# Varying a minibinder against a DUF1573 domain-containing protein

The binder covers a mixed surface on its target, a DUF1573 domain-containing protein from Paracoccaceae. Target helices present leucine, valine and alanine side chains among charged residues, while neighboring loops and strands add a more polar region. The binder is a helical protein of 93 residues.

Target sequence: MRPFLALLILATPAVAQETTTPPSPRDGGAVAQLLHAHTLFDLALARKDPLATLSAARLAAGITATDDDRAPTPPGEPVPATYPTAEVMFTAAKALAKEDDLVTDLTARTLTESANAPTLTVIRSTRGIAGGEAQVWQLPFFAASPAEIGLLGDGKANLDLSVTLAEDIPICLDTAPADRALCSFVPEENATFTITVTNLGETTATYSLLTN

Starting binder: SDLGELINNPEEFARRLPTLNADEMEEVAGALYIDFLERFLATKDREKRAKYLAIVDKANAIIKKLGRGDDEGKVRKELEALFDESQEIIAAA

Predicted complex (target, then binder):
């Protein structure tokens, strides 16, 4: 009974309306959570670790990605997202559990609990991008609200993310040699930001642009 | 022994398949699911990705049928067909 009260108290900082501390850009929101889920899934699957895989599935299940019709310049071809869904992650966790009845039961219960829980929403735009090419997005974000801009690639892409305000005011740059990137910031005013996605690889890649 | 290893040994798979119960068939289907999910994540080739994902989807369907108690004889035939398809895809790669 006391663990359930502790869970309610943890959910009851939904009364976190009492806190006045603004979140830092790196505290992580829905976009960060989805990217972290995929990073954890890759590691967990490589290790054949069913509990870590289940944890990734749970994190991914907390996020609903909604496709939209926004477009970059050049527009690129809109394509379906191809990264593993939360359902894929849950099925992988169950498969990795094999004959372990405890992990199997936990996976089934977690799936049911996740299906009944509210989710956070991200906006998703998925494009193919040729090797060596860049695509530029113009997207608005609101003052004093944490903004998150993420890339989730096709598993093998080398993508750079650059965010600028106006023509050349640098906000964020992520040049890690990976198929995912994250920029988080709190705009000082309502503004349109220039988001540049660059494929540093030699072949066409697929990526999803994720925003809160 | 690890039943998942049957996906790497066609002769042993053929020998064991008629005697596998539903839980054992589910473990073998799970091994196919994981193996082809890893193959899917490891390649950028769109044609290979589509073929690997088709195996992933069919393996998942078998897992669901076994979990709800579908006819084991029918599911055994489906698992055999899926395994044969998986081997053709690997050989062509």
């Amino acid at each position: 009974m006391r663990p359930f009260l502790a869970l309610l108290i943890l959910a009851t900082p939904a009364v976190a309306q009492e806190t006045t501390t603004p979140p830092s850009p790196r505290d992580g929101g829905a976009v960060a959570q989805l990217l972290h889920a995929h990073t954890l899934f890759d590691l967990a699957l490589a290790r054949k670790d069913p509990l870590a895989t289940l944890s990734a599935a749970r994190l991914a299940a907390g996020i609903t990605a909604t496709d939209d019709d926004r477009a970059p310049t050049p527009p690129g071809e809109p394509v379906p997202a191809t990264y593993p869904t939360a359902e894929v992650m849950f099925t992988a966790a169950k498969a990795l559990a094999k004959e372990d009845d405890l992990v199997t039961d936990l996976t089934a219960r977690t799936l049911t609990e996740s299906a009944n829980a509210p989710t956070l929403t991200v906006i998703r735009s998925t494009r193919g991008i040729a090797g060596g090419e860049a695509q530029v997005w113009q997207l608005p974000f609101f003052a004093a609200s944490p903004a998150e801009i993420g890339l989730l690639g096709d598993g093998k892409a080398n993508l750079d993310l650059s965010v600028t305000l106006a023509e050349d005011i640098p906000i964020c740059l992520d040049t890690a040699p990976a198929d995912r990137a994250l920029c988080s910031f709190v705009p000082e005013e309502n503004a349109t930001f220039t988001i540049t996605v660059t494929n540093l690889g030699e072949t066409t890649a697929t990526y999803s642009l994720l925003t809160n | 022994s690890d039943l998942g290893e049957l996906i790497n040994n066609p002769e042993e798979f053929a020998r064991r398949l008629p005697t596998l119960n539903a839980d054992e068939m589910e473990e073998v289907a799970g091994a196919l699911y994981i193996d082809f999910l890893e193959r899917f994540l490891a390649t950028k080739d769109r044609e290979k990705r589509a073929k690997y994902l088709a195996i992933v989807d069919k393996a998942n369907a078998i897992i669901k049928k076994l979990g709800r108690g579908d006819d084991e004889g029918k599911v055994r035939k489906e698992l055999e067909a899926l395994f044969d398809e998986s081997q053709e895809i690997i050989a062509a790669a």

All structures and binding changes described here are computed predictions, not experimental observations. Each round alters the baseline, meaning the best design so far, and is compared with it. Residues belong to the binder unless identified as the target's.

## Round 1: Glu38 to Asp and Leu41 to Ala

Both changes shorten side chains in helix 3. Glu38 lies against target Leu45 and forms a salt bridge with target Lys48, while Leu41 touches target Pro84.

With this pair, the predicted association seems to deteriorate, and the baseline stays. The variant cannot be placed reliably on the target, so no contacts explain the result, and neither change can be blamed alone.

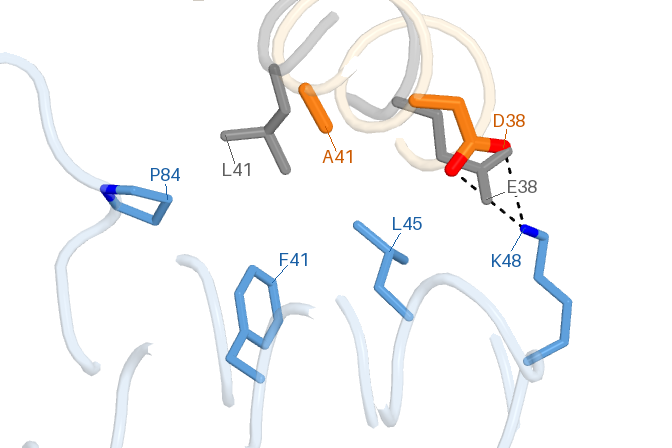
Glu38 to Asp and Leu41 to Ala, with old side chains in gray, new ones in orange, and target Phe41, Leu45, Lys48 and Pro84 in blue. Throughout, dashed lines are the polar contacts of just the one model drawn; the text counts only contacts that most of the models share.

## Round 2: Phe40 to Leu

Phe40, in helix 3, only grazes target Thr82. The change leaves the modelled hold on the target about as it was, and Phe40 is retained.

Leucine makes no lasting target contact. The ring's marginal contact probably contributes little in this design.

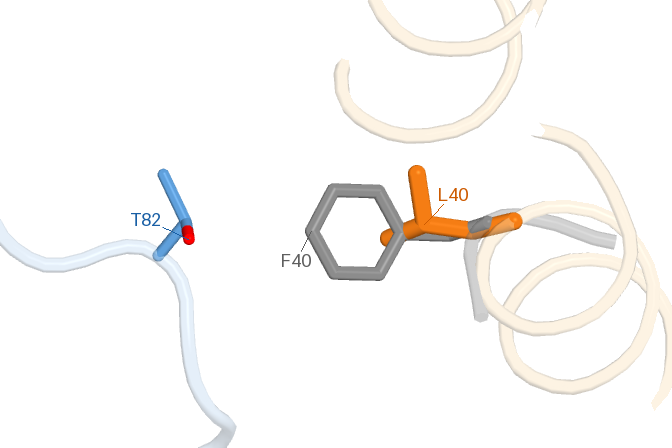
Phe40 to Leu, shown with target Thr82.

## Round 3: Asp2 to Glu

Asp2, in helix 1, forms a salt bridge with target Lys98. In the prediction, the change seems to hurt binding, so it is dropped.

Glutamate keeps the negative charge and adds one methylene group. Without a dependable bound structure, it is unclear why that matters.

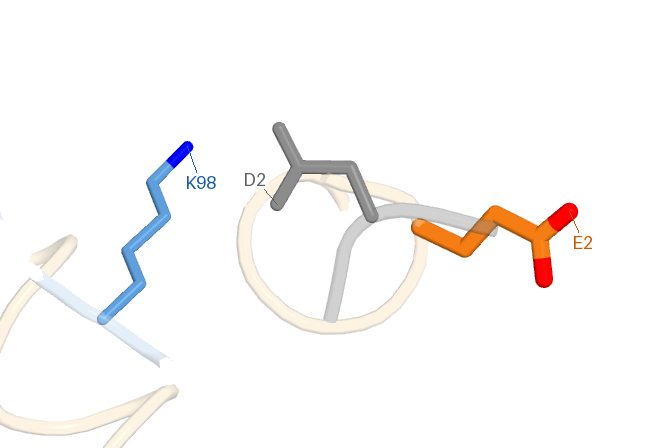
Asp2 to Glu, shown with target Lys98.

## Round 4: Arg49 to Ser

Arg49, in helix 4, makes a hydrogen bond to the backbone of Asp154 in a target loop. Serine yields a binder expected to grip less firmly than the baseline, and it is not kept.

The variant's placement is uncertain. Serine may be too short to reach the loop, but no reliable structure supports that inference.

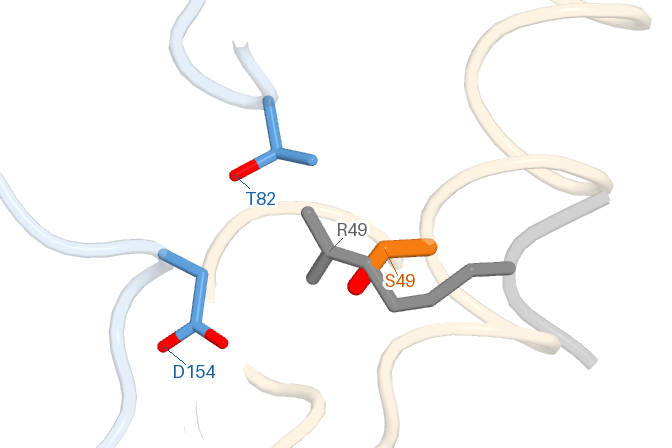
Arg49 to Ser, shown with target Thr82 and Asp154.

## Round 5: Arg49 to Lys

The same arginine, bonded to the backbone of target Asp154, now becomes lysine. The model expects binding to rise sharply, and this variant becomes the baseline.

Lys49 preserves the hydrogen bond, rests against target Asp154 and forms a salt bridge with it. Its slender, flexible chain may fit this acidic site better than arginine's broad guanidinium group. Elsewhere, Leu37 gains contact with target Phe41 and Arg46 with target Thr204, while Lys44 loses its hydrogen bond to the backbone of target Lys156.

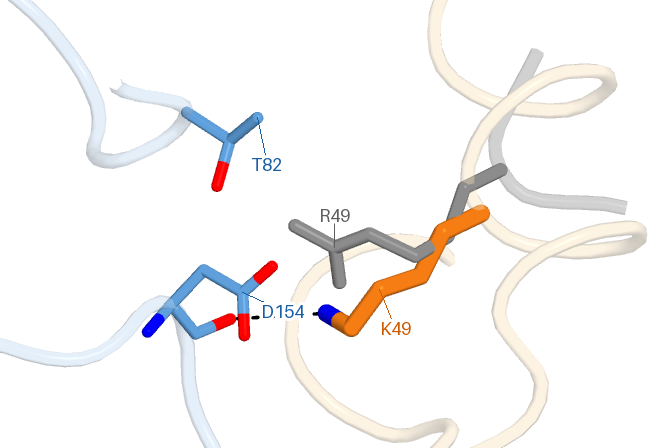
Arg49 to Lys, shown with target Thr82 and Asp154.

## Round 6: Lys44 to Arg

Lys44, in the loop between helices 3 and 4, leans on target Lys156. The change appears highly detrimental to predicted binding, so lysine stays.

Arg44 touches target Lys156 and Ala157 and hydrogen-bonds to the backbone of the former, but Arg46 loses contact with target Thr204. Accommodating the arginine may disturb its neighbor, although the contacts do not readily explain so large a decline.

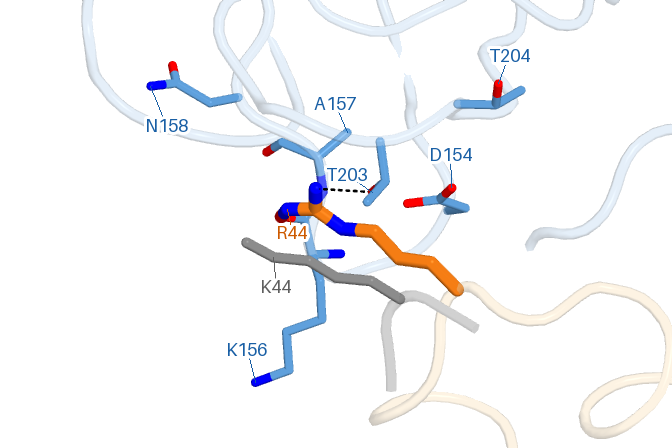
Lys44 to Arg, with nearby target residues including Lys156, Ala157 and Thr204.

## Round 7: Tyr33 to Met

Tyr33, in helix 3, covers target Thr91 and Ala92 and hydrogen-bonds to the backbone of target Val88. With methionine, the computed association seems to improve, and Met33 joins the baseline.

Methionine keeps both packing contacts without the hydrogen bond. Leu37 and Phe40 now reach target Pro84, Leu41 moves from that proline to target Asp42, and Ile34 loses target Lys48. A flexible nonpolar side chain may let the helix settle more favorably.

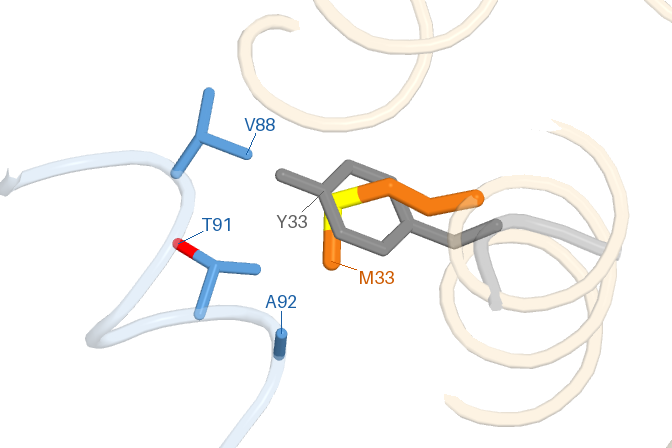
Tyr33 to Met, shown with target Val88, Thr91 and Ala92.

## Round 8: Met33 to Gln and Ala42 to Arg

Met33 rests on target Thr91 and Ala92, while Ala42, also in helix 3, just brushes target Lys156. Together the changes leave the predicted hold essentially as it was, and neither is carried forward.

Gln33 replaces the packing with a hydrogen bond to target Thr91, and Arg42 remains at the fringe. The polar bond may compensate for the lost packing, though the two changes could also offset each other.

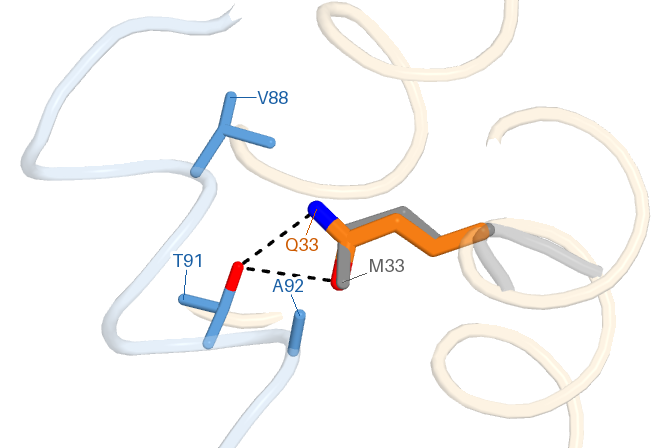
Met33 to Gln, shown with target Val88, Thr91 and Ala92.

## Round 9: Phe40 to Trp and Gly67 to Glu

Phe40 now touches target Thr82 and Pro84, whereas Gly67, in helix 4, has no stable partner. The pair seems to help modelled binding, and both changes enter the baseline.

Trp40 lies against target Pro84, and Glu67 forms a salt bridge with target Lys94. The bridge between Lys64 and target Glu87 disappears. Aromatic rings often pack well against proline, and an acid complements lysine, so either change or both could supply the gain.

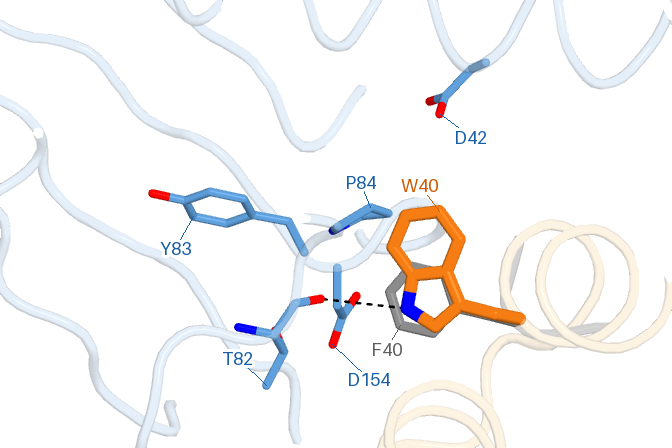
Phe40 to Trp, with nearby target residues including Thr82, Tyr83 and Pro84.

## Round 10: Lys49 to Asn and Glu67 to Gly

In this baseline, Lys49 touches target Asp154 and bonds to its backbone, while Glu67 pairs with target Lys94. The changes yield a binder predicted to grip less firmly, and both are discarded.

Asn49 keeps the hydrogen bond but not the packing, and Gly67 gives up the salt bridge. Ile34 and Leu37 also lose target Leu45 and Pro84, respectively. A restored bridge from Lys64 to target Glu87 and a new bond from the Leu41 backbone to target Lys156 apparently fail to compensate. The cost of each change cannot be separated.

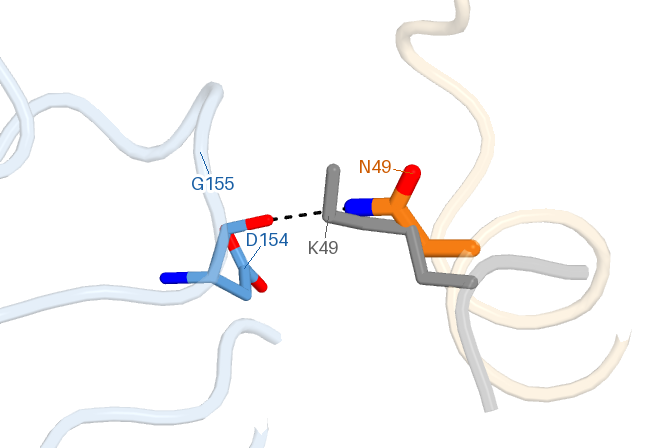
Lys49 to Asn, shown with target Asp154 and Gly155.

## Round 11: Glu38 to Asp

Glu38 still touches target Leu45 and pairs with target Lys48. For this change alone, the model expects binding to hold, and the baseline keeps glutamate.

Asp38 retains the salt bridge, although both it and Ile34 lose contact with target Leu45. This suggests that charge pairing matters more here than side-chain length.

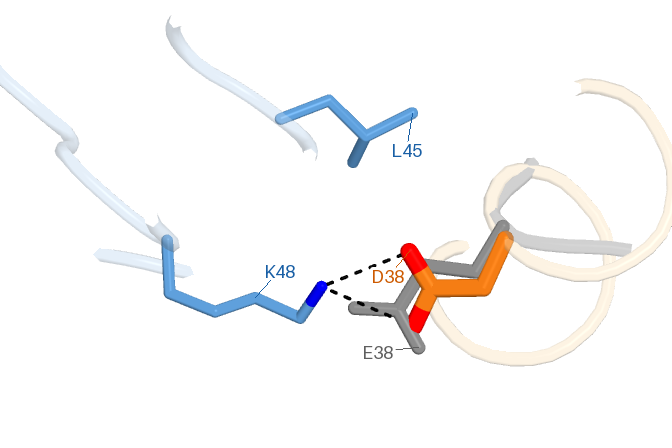
Glu38 to Asp, shown with target Leu45 and Lys48.

## Round 12: Glu38 to Pro and Arg46 to Ser

Glu38 contacts target Leu45 and Lys48. Arg46, in helix 4, forms a salt bridge with target Glu77, lies along target Thr204 and Ala205, and hydrogen-bonds to target Thr206. The combination appears severely detrimental to computed binding and is rejected.

Pro38 has no persistent target contact, while Ser46 hydrogen-bonds to target Asp154 and the backbone of target Thr204. Ile34 loses target Leu45, and Leu37 loses target Pro84 and Val88. Two salt bridges are gone and proline may distort helix 3, so both changes plausibly contribute.

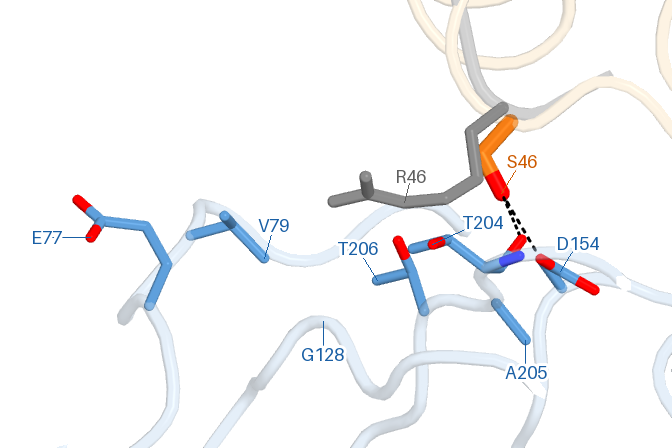
Arg46 to Ser, with target residues including Glu77, Asp154, Thr204, Ala205 and Thr206.

## Round 13: Ser1 to Ala and Ile63 to Arg

The terminal Ser1 lightly brushes target Glu99, and Ile63, in helix 4, sits against target Thr91. With these changes, the predicted association seems to deteriorate greatly, and the baseline stands.

Ala1 has no steady partner, while Arg63 still touches target Thr91. Met33 shifts from target Ala92 to target Val88, and Ile34 loses target Leu45, though Leu41 and Lys64 gain polar contacts. A long, charged residue at position 63 may unsettle nearby packing, but its effect is not isolated.

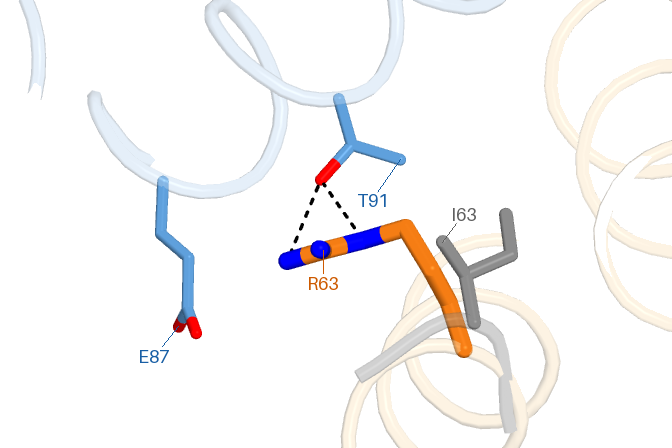
Ile63 to Arg, shown with target Glu87 and Thr91.

## Round 14: Leu41 to Ala and Lys44 to Arg

Leu41 contacts target Asp42, and Lys44 contacts target Lys156. The two changes leave the modelled hold much as it was, and neither is adopted.

Ala41 only skims target Leu45 and Lys156. Arg44 touches that lysine and bonds to its backbone, while Ile34 loses target Leu45. The large penalty of round 6 does not recur, so arginine's effect probably depends on its surroundings, whether Ala41 or the changes adopted since.

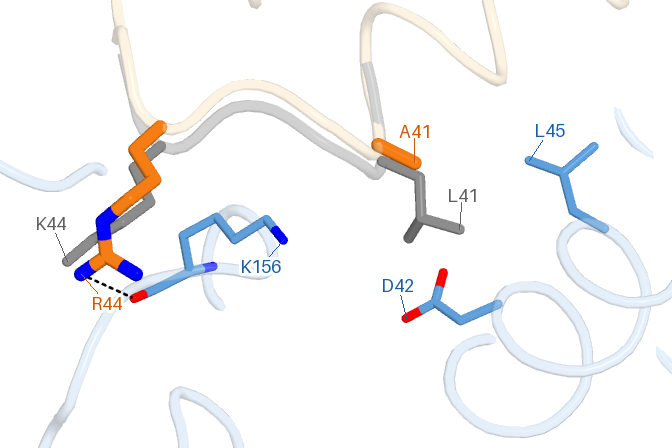
Leu41 to Ala and Lys44 to Arg, shown with target Asp42, Leu45 and Lys156.

## Round 15: Ile34 to Gln

Ile34, in helix 3, nestles among target Leu45, Ala92, Ala95 and Leu96. The change seems to hurt predicted binding badly, so isoleucine remains.

Of those four partners, Gln34 keeps only target Leu96. Glu38 also loses target Leu45, while Leu41 gains target Ala46. The likely cause of the decline is that a polar amide poorly matches a hydrophobic patch that branched isoleucine fills well.

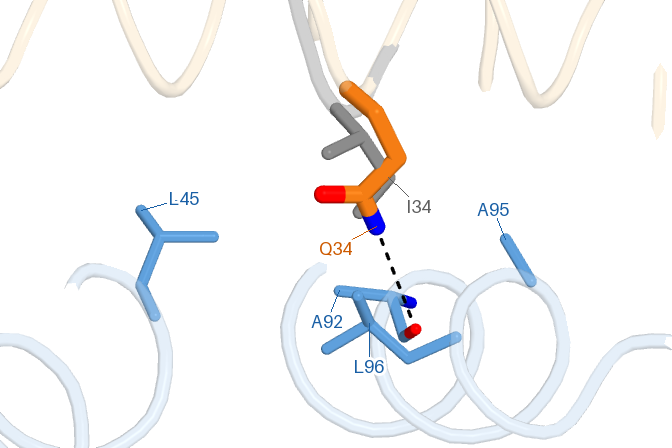
Ile34 to Gln, shown with target Leu45, Ala92, Ala95 and Leu96.

## Round 16: Ile63 to Gly

Ile63 rests against target Thr91. Removing its side chain yields a binder expected to grip less firmly, and the change is not kept.

Gly63 makes no stable contact, and Ile34 loses target Leu45, although the Leu41 backbone gains a hydrogen bond to target Lys156. Lost packing and glycine's low helix propensity may both contribute.

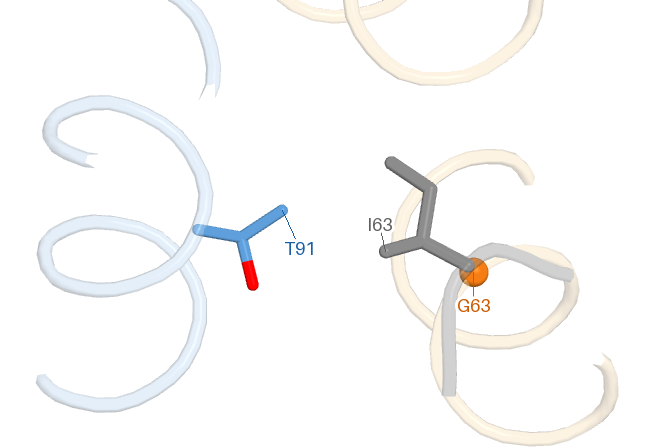
Ile63 to Gly, shown with target Thr91.

## What this target wants from a binder

The best design in the series is that of round 9, which is predicted to bind far better than the start. It carries Tyr33 to Met, Phe40 to Trp, Arg49 to Lys and Gly67 to Glu, and its interface is modelled with confidence.

Final binder: SDLGELINNPEEFARRLPTLNADEMEEVAGALMIDFLERWLATKDREKKAKYLAIVDKANAIIKKLERGDDEGKVRKELEALFDESQEIIAAA

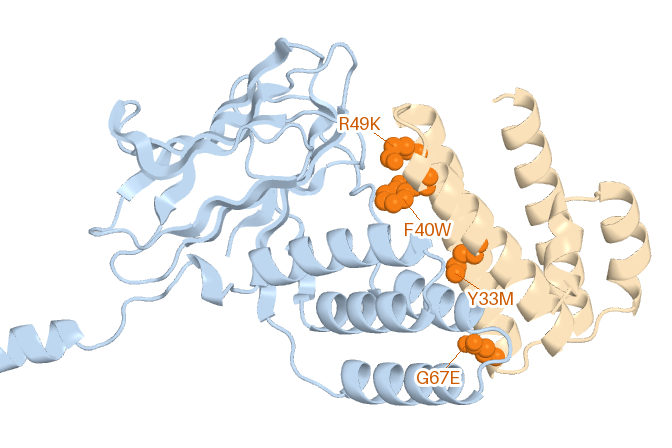
The final complex, with the target in pale blue, the binder in pale orange and side chains that differ from the start as orange spheres.

The predictions favor a nonpolar center built from helices 3 and 4. The clearest evidence supports Ile34 on the target's leucine and alanine patch, with Met33 and Ile63 against target Thr91. Leu37, Leu53, Val56 and Asn60 extend the interface around target Pro84 and Val88, although these positions are not varied.

Around this center, the predictions favor complementary charges: lysine at position 49 beside target Asp154, and an acid of either length at position 38 facing target Lys48. Arg46 near target Glu77 and Glu67 near target Lys94 also look suitable, as does Trp40 on target Pro84, but the evidence for these three comes from paired changes.

The predictions argue against glutamine at position 34, glycine at 63, serine at 49 and glutamate at 2, the last two without reliable structures. They also disfavor Pro38 with Ser46, and Ala1 with Arg63, while arginine at 44 is a risk that depends on context. Overall, they favor preserving hydrophobic packing and well-fitted charged side chains over simply adding hydrogen bonds.